# A nanobody meets a YlxR domain, one candidate at a time

A lone arginine supplies the only positively charged side chain at this site on the YlxR domain-containing protein from Peptococcus. The rest of the mostly helical surface mixes acidic, polar and hydrophobic residues.

Target sequence: MSKKVPVRTCLACGEKFPKRDLMRIVRTPEGDFHLDPSGKMQGRGAYLCKQSTCLANSVLRKRLQASFKTSVDDDQFAHLLEEVSAYVDQQ

Starting nanobody: QVQLVESGGGLVRTGGSLRLSCAASGSTSSKYLFKWYRQAPGLQREWIATIGSSGTVYYASSVEGRFTGSRENEETVYLYLNNLEPEDTAVYYCEVLDLLTGQAYWGQGTQVTVSS

Backbone model:
Amino acid sequence: MSKKVPVRTCLACGEKFPKRDLMRIVRTPEGDFHLDPSGKMQGRGAYLCKQSTCLANSVLRKRLQASFKTSVDDDQFAHLLEEVSAYVDQQ
Amino acid sequence: QVQLVESGGGLVRTGGSLRLSCAASGSTSSKYLFKWYRQAPGLQREWIATIGSSGTVYYASSVEGRFTGSRENEETVYLYLNNLEPEDTAVYYCEVLDLLTGQAYWGQGTQVTVSS
């Protein structure tokens, strides 16, 4: 096998997608969460697919906390979710 | 639980204007992101605008310059439809995303009909 497409798991739905079809979420050293469209932000990343059902998934906050092994407060979650939602709308 | 009430649709002539409104009820302790969509007969639902919790508005290219979104308060947004054309005829939907829970809610839609 000479070529492989990078695959990652969506943290909301748990299904696998080509990495290029996912949105990367990074936790900064300050503890904030941001969308990383370029893939170049430093830090641990998690991935989210662009489907509306995954963006409006009631378990997303819990999955984010599990993936990054930290609590996620109201302001952190609201800011991330707004950023991600706006990004998807403009694609 | 959030309930959405859309209003302001109607029949208008080409070149006319309408103001749509979307009001979320149920809790004032949450943060809301509002989105506007439309769906013409036989077409897929089209995103047209997003009104962020801070009042920043993002537009689809198809409506930019003609439609203006605004936020009255935490629970109510408007969409001003200007220079309407028959191609703007559609059911206009509001979606609200509760930014604290991740839950999304949809309105029933309001019909906009633009006559020649």

All structures here are predicted, and every verdict on binding is computed from them rather than measured. Each candidate makes swaps in the best nanobody so far, the incumbent, and is compared with it. Numbering runs sequentially along each chain, not by an antibody scheme.

## 1. Positions 58 and 97

Problem: Y58 in CDR2 rests against target A86 and Q90, and L97 in CDR3 against target L81. What follows from Y to G at position 58 and L to H at position 97?

Solution: The pair is predicted to be tolerated, with no real gain, so the incumbent stays. The nanobody shifts, leaving G58 grazing target F77 and L81, and H97 grazing target E82. The contacts do not explain why this costs so little.

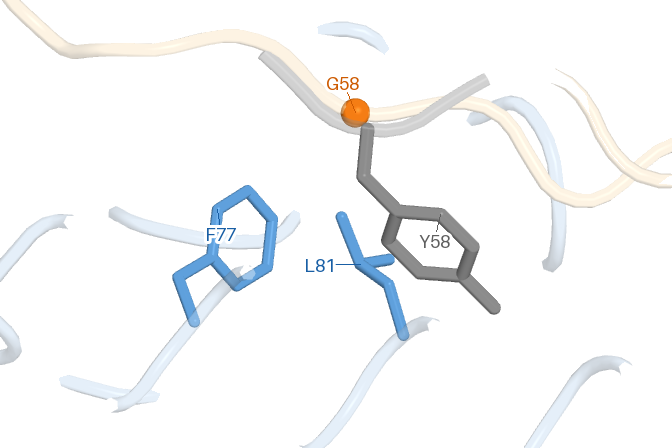
Y to G at position 58 near target F77 and L81, with the old binder laid onto the new pose (old side chain gray, new orange, target blue). The close-ups each come from a single predicted structure, whose polar contacts are dashed; some don't hold up in repeat predictions, and the text doesn't count them.

## 2. Positions 52 and 100

Problem: G52 in CDR2 brushes target E82. L100 in CDR3 lies against target D74, and its backbone hydrogen-bonds to target R61. How do G to T at position 52 and L to F at position 100 fare?

Solution: This candidate is far more likely to bind, by the model, and becomes the incumbent. T52 still only brushes E82, while F100 keeps both contacts and adds target A78. The broader ring plausibly covers more helix, though neither swap is tested alone.

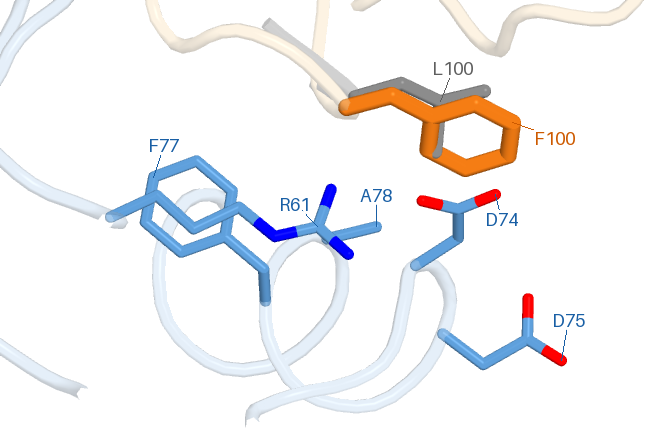
L to F at position 100, with target R61, D74, D75, F77 and A78.

## 3. Positions 33, 101 and 102

Problem: L33 in CDR1 leans on target E82. In CDR3, T101 skims target N57, S58 and F77, and G102 hydrogen-bonds to N57, backbone to backbone. What about L to H at position 33, T to S at position 101 and G to L at position 102?

Solution: The combination is predicted to be very damaging. H33 gains a hydrogen bond to E82 and L102 meets F77, but S101 has no steady contact and the N57 bond disappears. L97 loses target A56 and L81, and F100 its bond to target R61, suggesting that CDR3 is unseated.

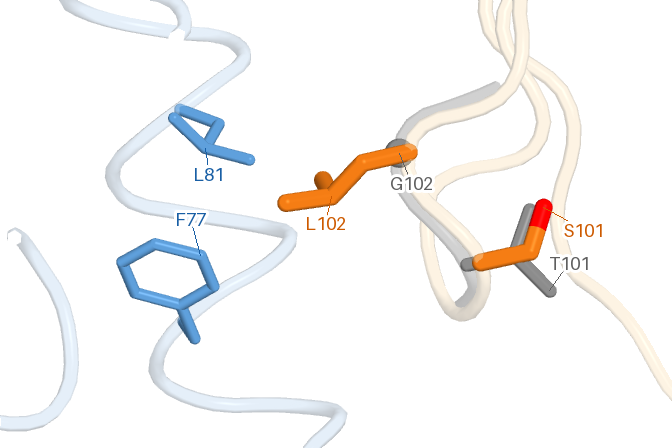
G to L at position 102 and T to S at position 101 by target F77 and L81, with the old binder laid onto the new pose.

## 4. Position 35

Problem: K35 hydrogen-bonds to target S85 and forms a salt bridge with target D89. What does K to N at position 35 do?

Solution: The nanobody becomes far less likely to bind, by the model, and has no reliable pose. Short, neutral asparagine probably lacks both the reach and the charge that D89 favors.

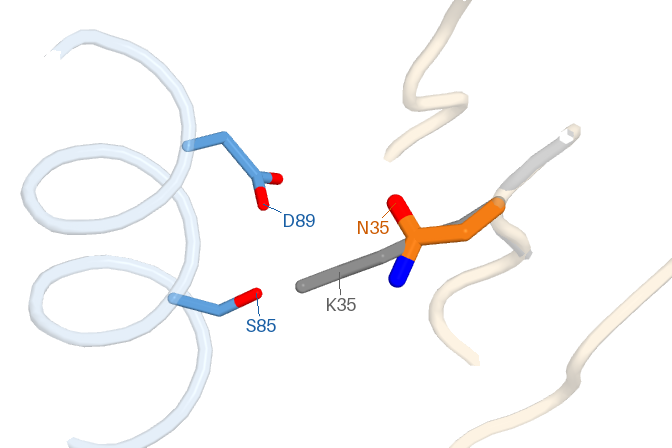
K to N at position 35 by target S85 and D89, with the variant laid onto the earlier pose.

## 5. Position 97

Problem: L97 sits against target A56 and L81. How does L to F at position 97 compare?

Solution: It is predicted to be damaging. F97 retains A56 but gives up L81, perhaps because a rigid ring fits less well between them.

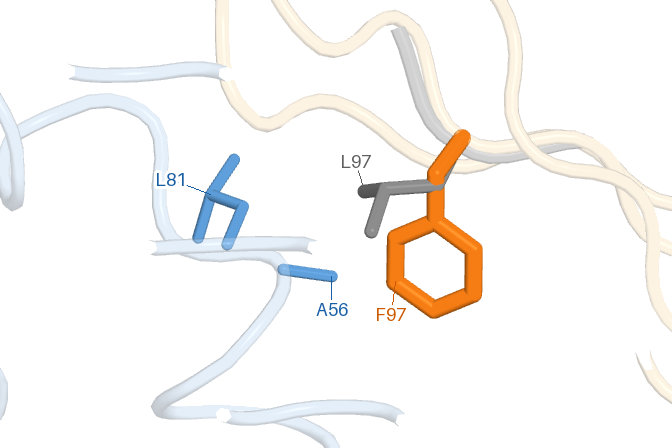
L to F at position 97, with target A56 and L81.

## 6. Positions 33 and 97

Problem: L33 touches target E82, and L97 target A56 and L81. What happens with L to P at position 33 and L to R at position 97?

Solution: By the model, the candidate is much less likely to bind, and its placement is uncertain. Proline may distort the backbone, or arginine may push charge into a hydrophobic patch; the effects cannot be separated.

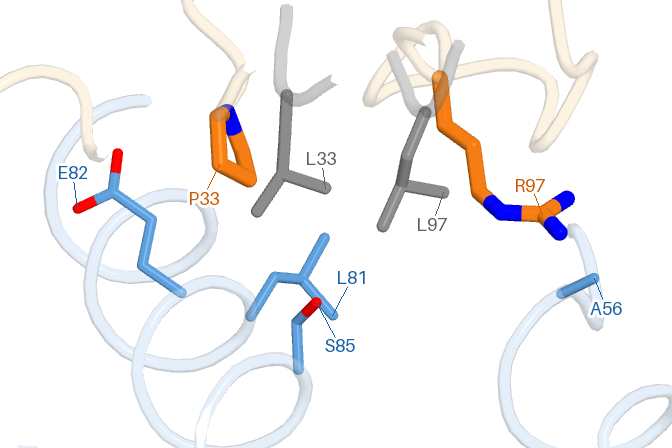
L to P at position 33 and L to R at position 97, with target A56, L81, E82 and S85.

## 7. Positions 53 and 100

Problem: S53 in CDR2 hydrogen-bonds to target E82 through backbone and side chain, while F100 contacts target R61, D74 and A78. Where do S to K at position 53 and F to Y at position 100 lead?

Solution: They are predicted to be tolerated, and the incumbent holds. Y100 preserves the old contacts, K53 keeps the backbone bond and adds a salt bridge to E82, and T52 closes on E82. However, the nanobody's K31 loses its salt bridge to target D75, possibly offsetting those gains.

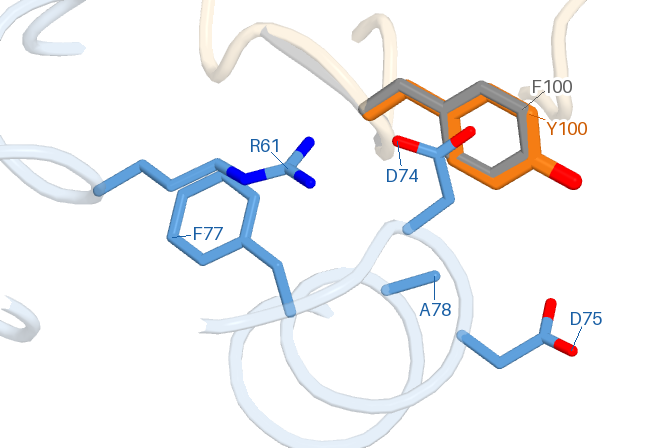
F to Y at position 100, with target R61, D74, D75, F77 and A78.

## 8. Positions 33, 58 and 99

Problem: L33 meets target E82, Y58 meets target A86 and Q90, and L99 in CDR3 covers target A78, L81 and E82. What comes of L to E at position 33, Y to F at position 58 and L to P at position 99?

Solution: Together they are predicted to be severely damaging, leaving no trustworthy pose. Repulsion between E33 and E82 is one suspect, and proline reshaping CDR3 is another.

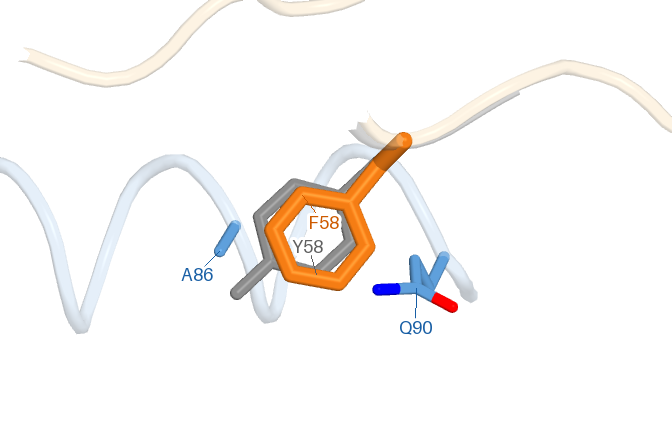
Y to F at position 58 by target A86 and Q90, with the variant laid onto the earlier pose.

## 9. Position 99

Problem: L99 nestles among target A78, L81 and E82. What is the effect of L to S at position 99?

Solution: This swap alone makes the nanobody far less likely to bind, by the model, and no convincing pose emerges. Small, polar serine presumably cannot replace leucine's hydrophobic bulk against the helix.

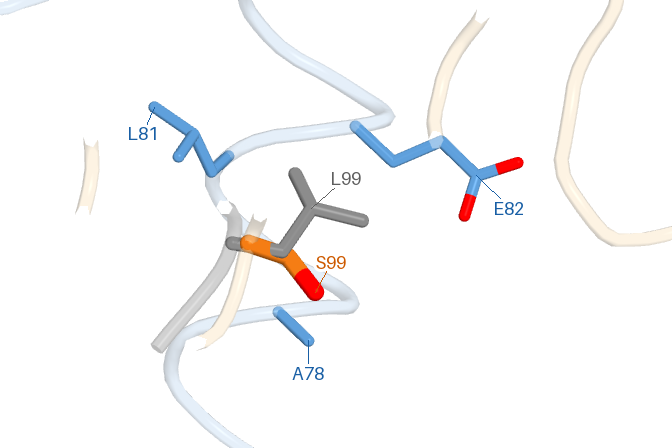
L to S at position 99, with target A78, L81 and E82.

## 10. Positions 31, 101 and 104

Problem: K31 in CDR1 forms a salt bridge with target D75. T101 skims target N57, S58 and F77, and A104 skims target A56. How do K to D at position 31, T to N at position 101 and A to S at position 104 turn out?

Solution: The trio is predicted to be highly damaging. D31 has no lasting contact, while N101 and S104 remain marginal. Candidate 7 tolerates losing the same bridge, so repulsion from D75 or the CDR3 swaps may contribute.

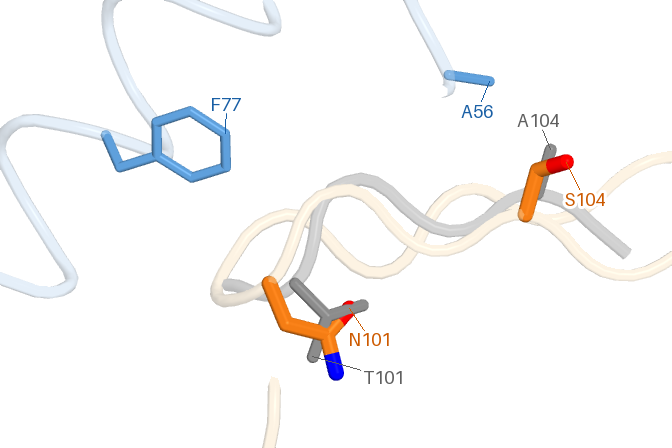
T to N at position 101 and A to S at position 104, with target A56 and F77.

## 11. Positions 58 and 97

Problem: Y58 lies on target A86 and Q90, and L97 on target A56 and L81. What do Y to L at position 58 and L to F at position 97 bring?

Solution: The result is less likely to bind, by the model. L58 keeps only A86, and F97 trades L81 for target L55. Since F97 is also unfavorable alone, it may account for the decline.

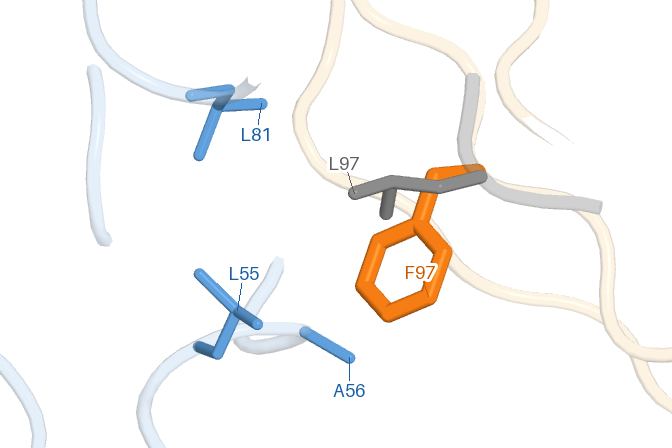
L to F at position 97, with target L55, A56 and L81.

## 12. Position 33

Problem: L33 rests on target E82. What about L to I at position 33?

Solution: The swap is predicted to be tolerated, without displacing the incumbent. The similarly sized I33 still meets E82, which may explain the tie, although K31 loses target D75 and Y58 loses target A86.

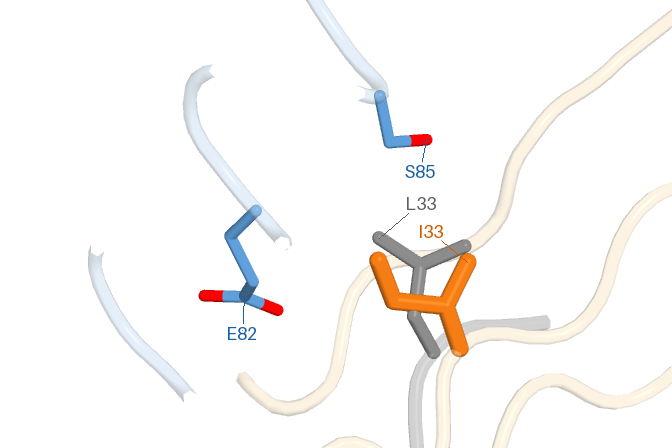
L to I at position 33, with target E82 and S85.

## 13. Position 50

Problem: T50 in CDR2 hydrogen-bonds to target D89. How does T to Y at position 50 fare?

Solution: The prediction is strongly damaging, with no dependable pose. Tyrosine also carries a hydroxyl, but its long ring probably crowds the space where threonine fits.

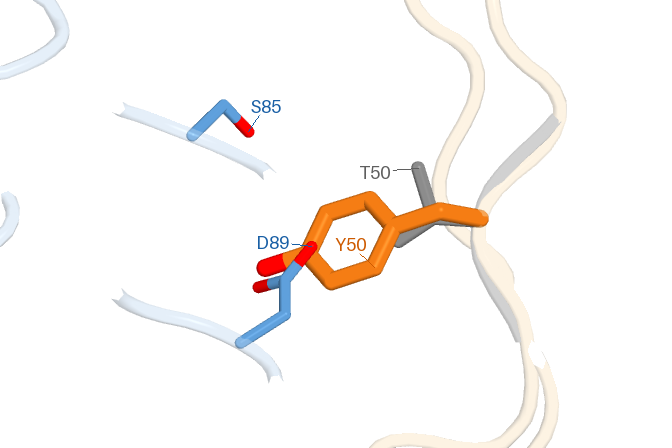
T to Y at position 50 by target S85 and D89, with the variant laid onto the earlier pose.

## 14. Position 32

Problem: Y32 in CDR1 makes no consistent contact with the target. What follows from Y to L at position 32?

Solution: It is predicted to be tolerated, and the incumbent remains. L32 makes no steady contact either, so the interface likely changes little.

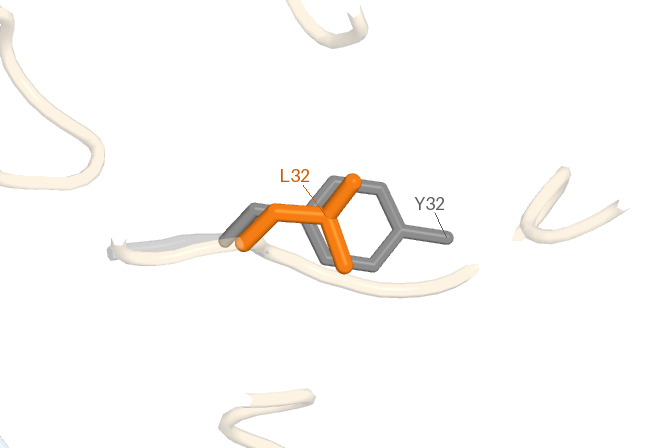
Y to L at position 32, with no target residue near enough to draw.

## 15. Position 52

Problem: T52 just grazes target E82. What does T to I at position 52 do?

Solution: By the model, this candidate is less likely to bind. I52 presses more closely on E82, but extra contact need not help: a wholly nonpolar side chain may shield the carboxylate from water without offering a hydrogen bond.

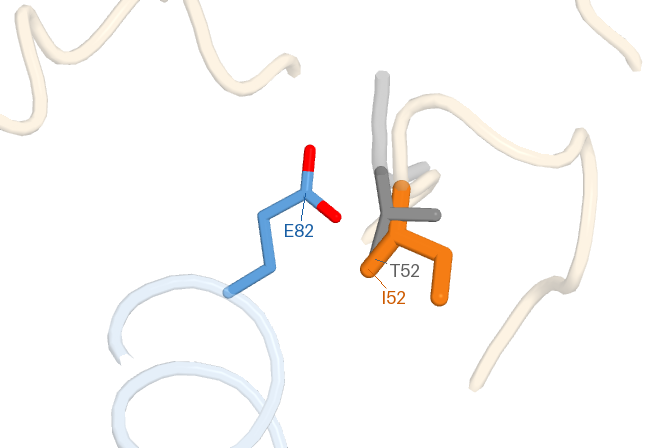
T to I at position 52 by target E82, with the old binder laid onto the new pose.

## 16. Positions 53, 99 and 100

Problem: S53 hydrogen-bonds to target E82, L99 covers target A78, L81 and E82, and F100 contacts target R61, D74 and A78. What results from S to Y at position 53, L to A at position 99 and F to S at position 100?

Solution: The set is predicted to be very damaging. In a shifted pose, Y53 lies on A78 and E82, hydrogen-bonding to target H79 instead. A99 retains only A78, and S100 only the backbone bond to R61. Lost CDR3 bulk is a likely contributor, echoing candidate 9.

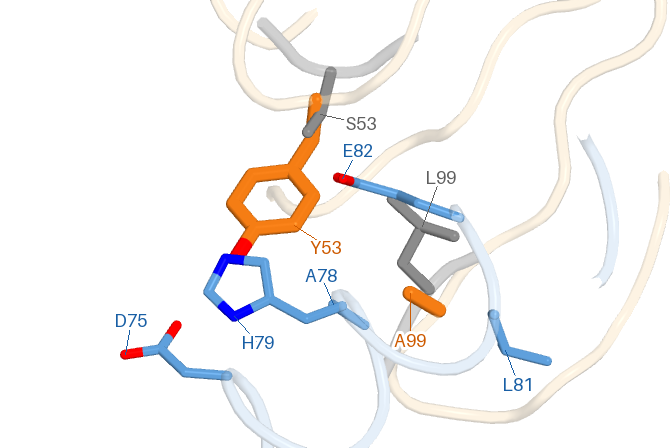
L to A at position 99 and S to Y at position 53, with target D75, A78, H79, L81 and E82.

## 17. Positions 50, 100 and 102

Problem: T50 hydrogen-bonds to target D89, G102 to target N57, and F100 to target R61 while covering D74 and A78. How about T to K at position 50, F to L at position 100 and G to L at position 102?

Solution: This nanobody is far less likely to bind, by the model, and cannot be placed confidently. Lysine could complement D89, but crowding at position 50 or 102, or losing the ring, may outweigh that.

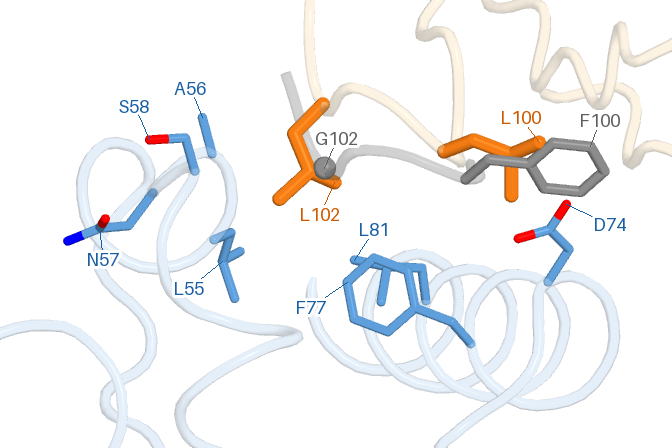
G to L at position 102 and F to L at position 100, with target L55, A56, N57, S58, D74, F77 and L81.

## 18. Position 102

Problem: The backbone of G102 hydrogen-bonds to that of target N57. What does G to S at position 102 bring?

Solution: The swap is predicted to be advantageous and joins the incumbent. S102 still bonds to the N57 backbone and also reaches target F77. Serine seems small enough to add contact without disturbing the loop, as leucine may do.

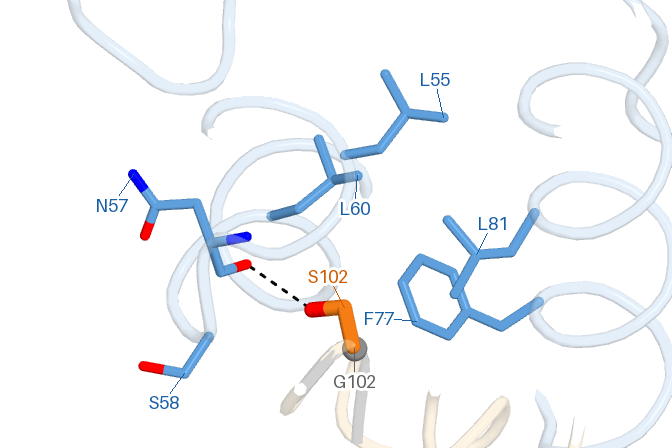
G to S at position 102, with target L55, N57, S58, L60, F77 and L81.

## 19. Positions 33, 58 and 103

Problem: L33 touches target E82, Y58 now rests on target A86, and Q103 in CDR3 meets target S58. What comes of L to M at position 33, Y to R at position 58 and Q to R at position 103?

Solution: The candidate is more likely to bind, by the model, and all three swaps carry forward. R58 keeps A86, hydrogen-bonds to target S85 and forms a salt bridge with target D89. M33 moves to S85, and R103 stays on S58. Target L81 passes from L97 to S102, while K35 packs less against D89 but keeps its bridge. The added charge pairing is a plausible cause, though no swap is isolated.

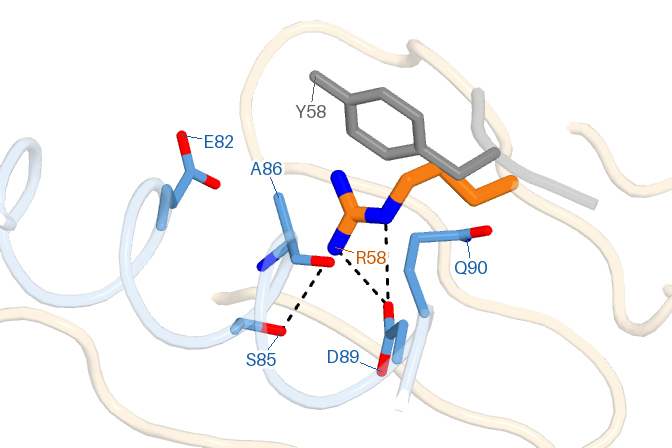
Y to R at position 58, with target E82, S85, A86, D89 and Q90.

## What this target favors

Candidate 19 is the best overall, with a confidently predicted interface, and is far more likely to bind than the start, by the model. It carries M33, T52, R58, F100, S102 and R103.

Final nanobody: QVQLVESGGGLVRTGGSLRLSCAASGSTSSKYMFKWYRQAPGLQREWIATITSSGTVRYASSVEGRFTGSRENEETVYLYLNNLEPEDTAVYYCEVLDLFTSRAYWGQGTQVTVSS

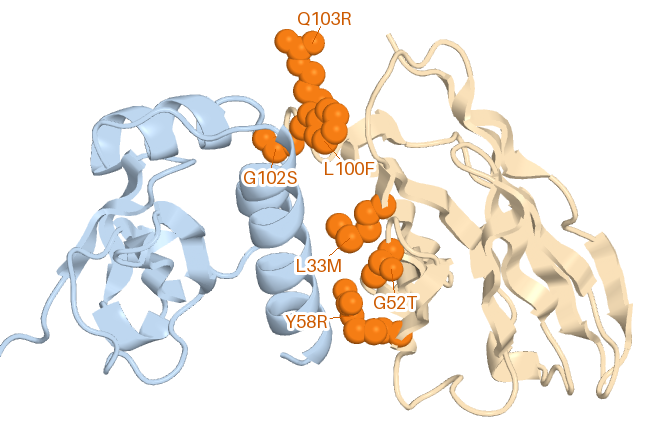
The final complex, with the target pale blue, the binder pale orange and side chains that differ from the start as orange spheres.

The predictions favor positive and polar partners for the target's acidic residues. Target D89 is met by the nanobody's K35, compact T50 and R58, with framework W47 alongside. Target E82 takes hydrogen bonds from S53, and target D75 pairs with K31, although that bridge appears dispensable.

In CDR3, they favor leucine at position 99 against target A78, L81 and E82, and leucine over phenylalanine at position 97 near target A56. An aromatic ring appears to suit position 100, over target D74 and A78, with the backbone bonded to R61. A small serine suits position 102, between target N57 and F77.

The clearest predicted penalties come from asparagine at position 35, tyrosine at 50 and serine at 99, with a smaller one for isoleucine at 52. Acidic residues at 31 or 33, prolines at 33 or 99 and leucine at 102 also look worth avoiding, though that evidence comes only from combined swaps.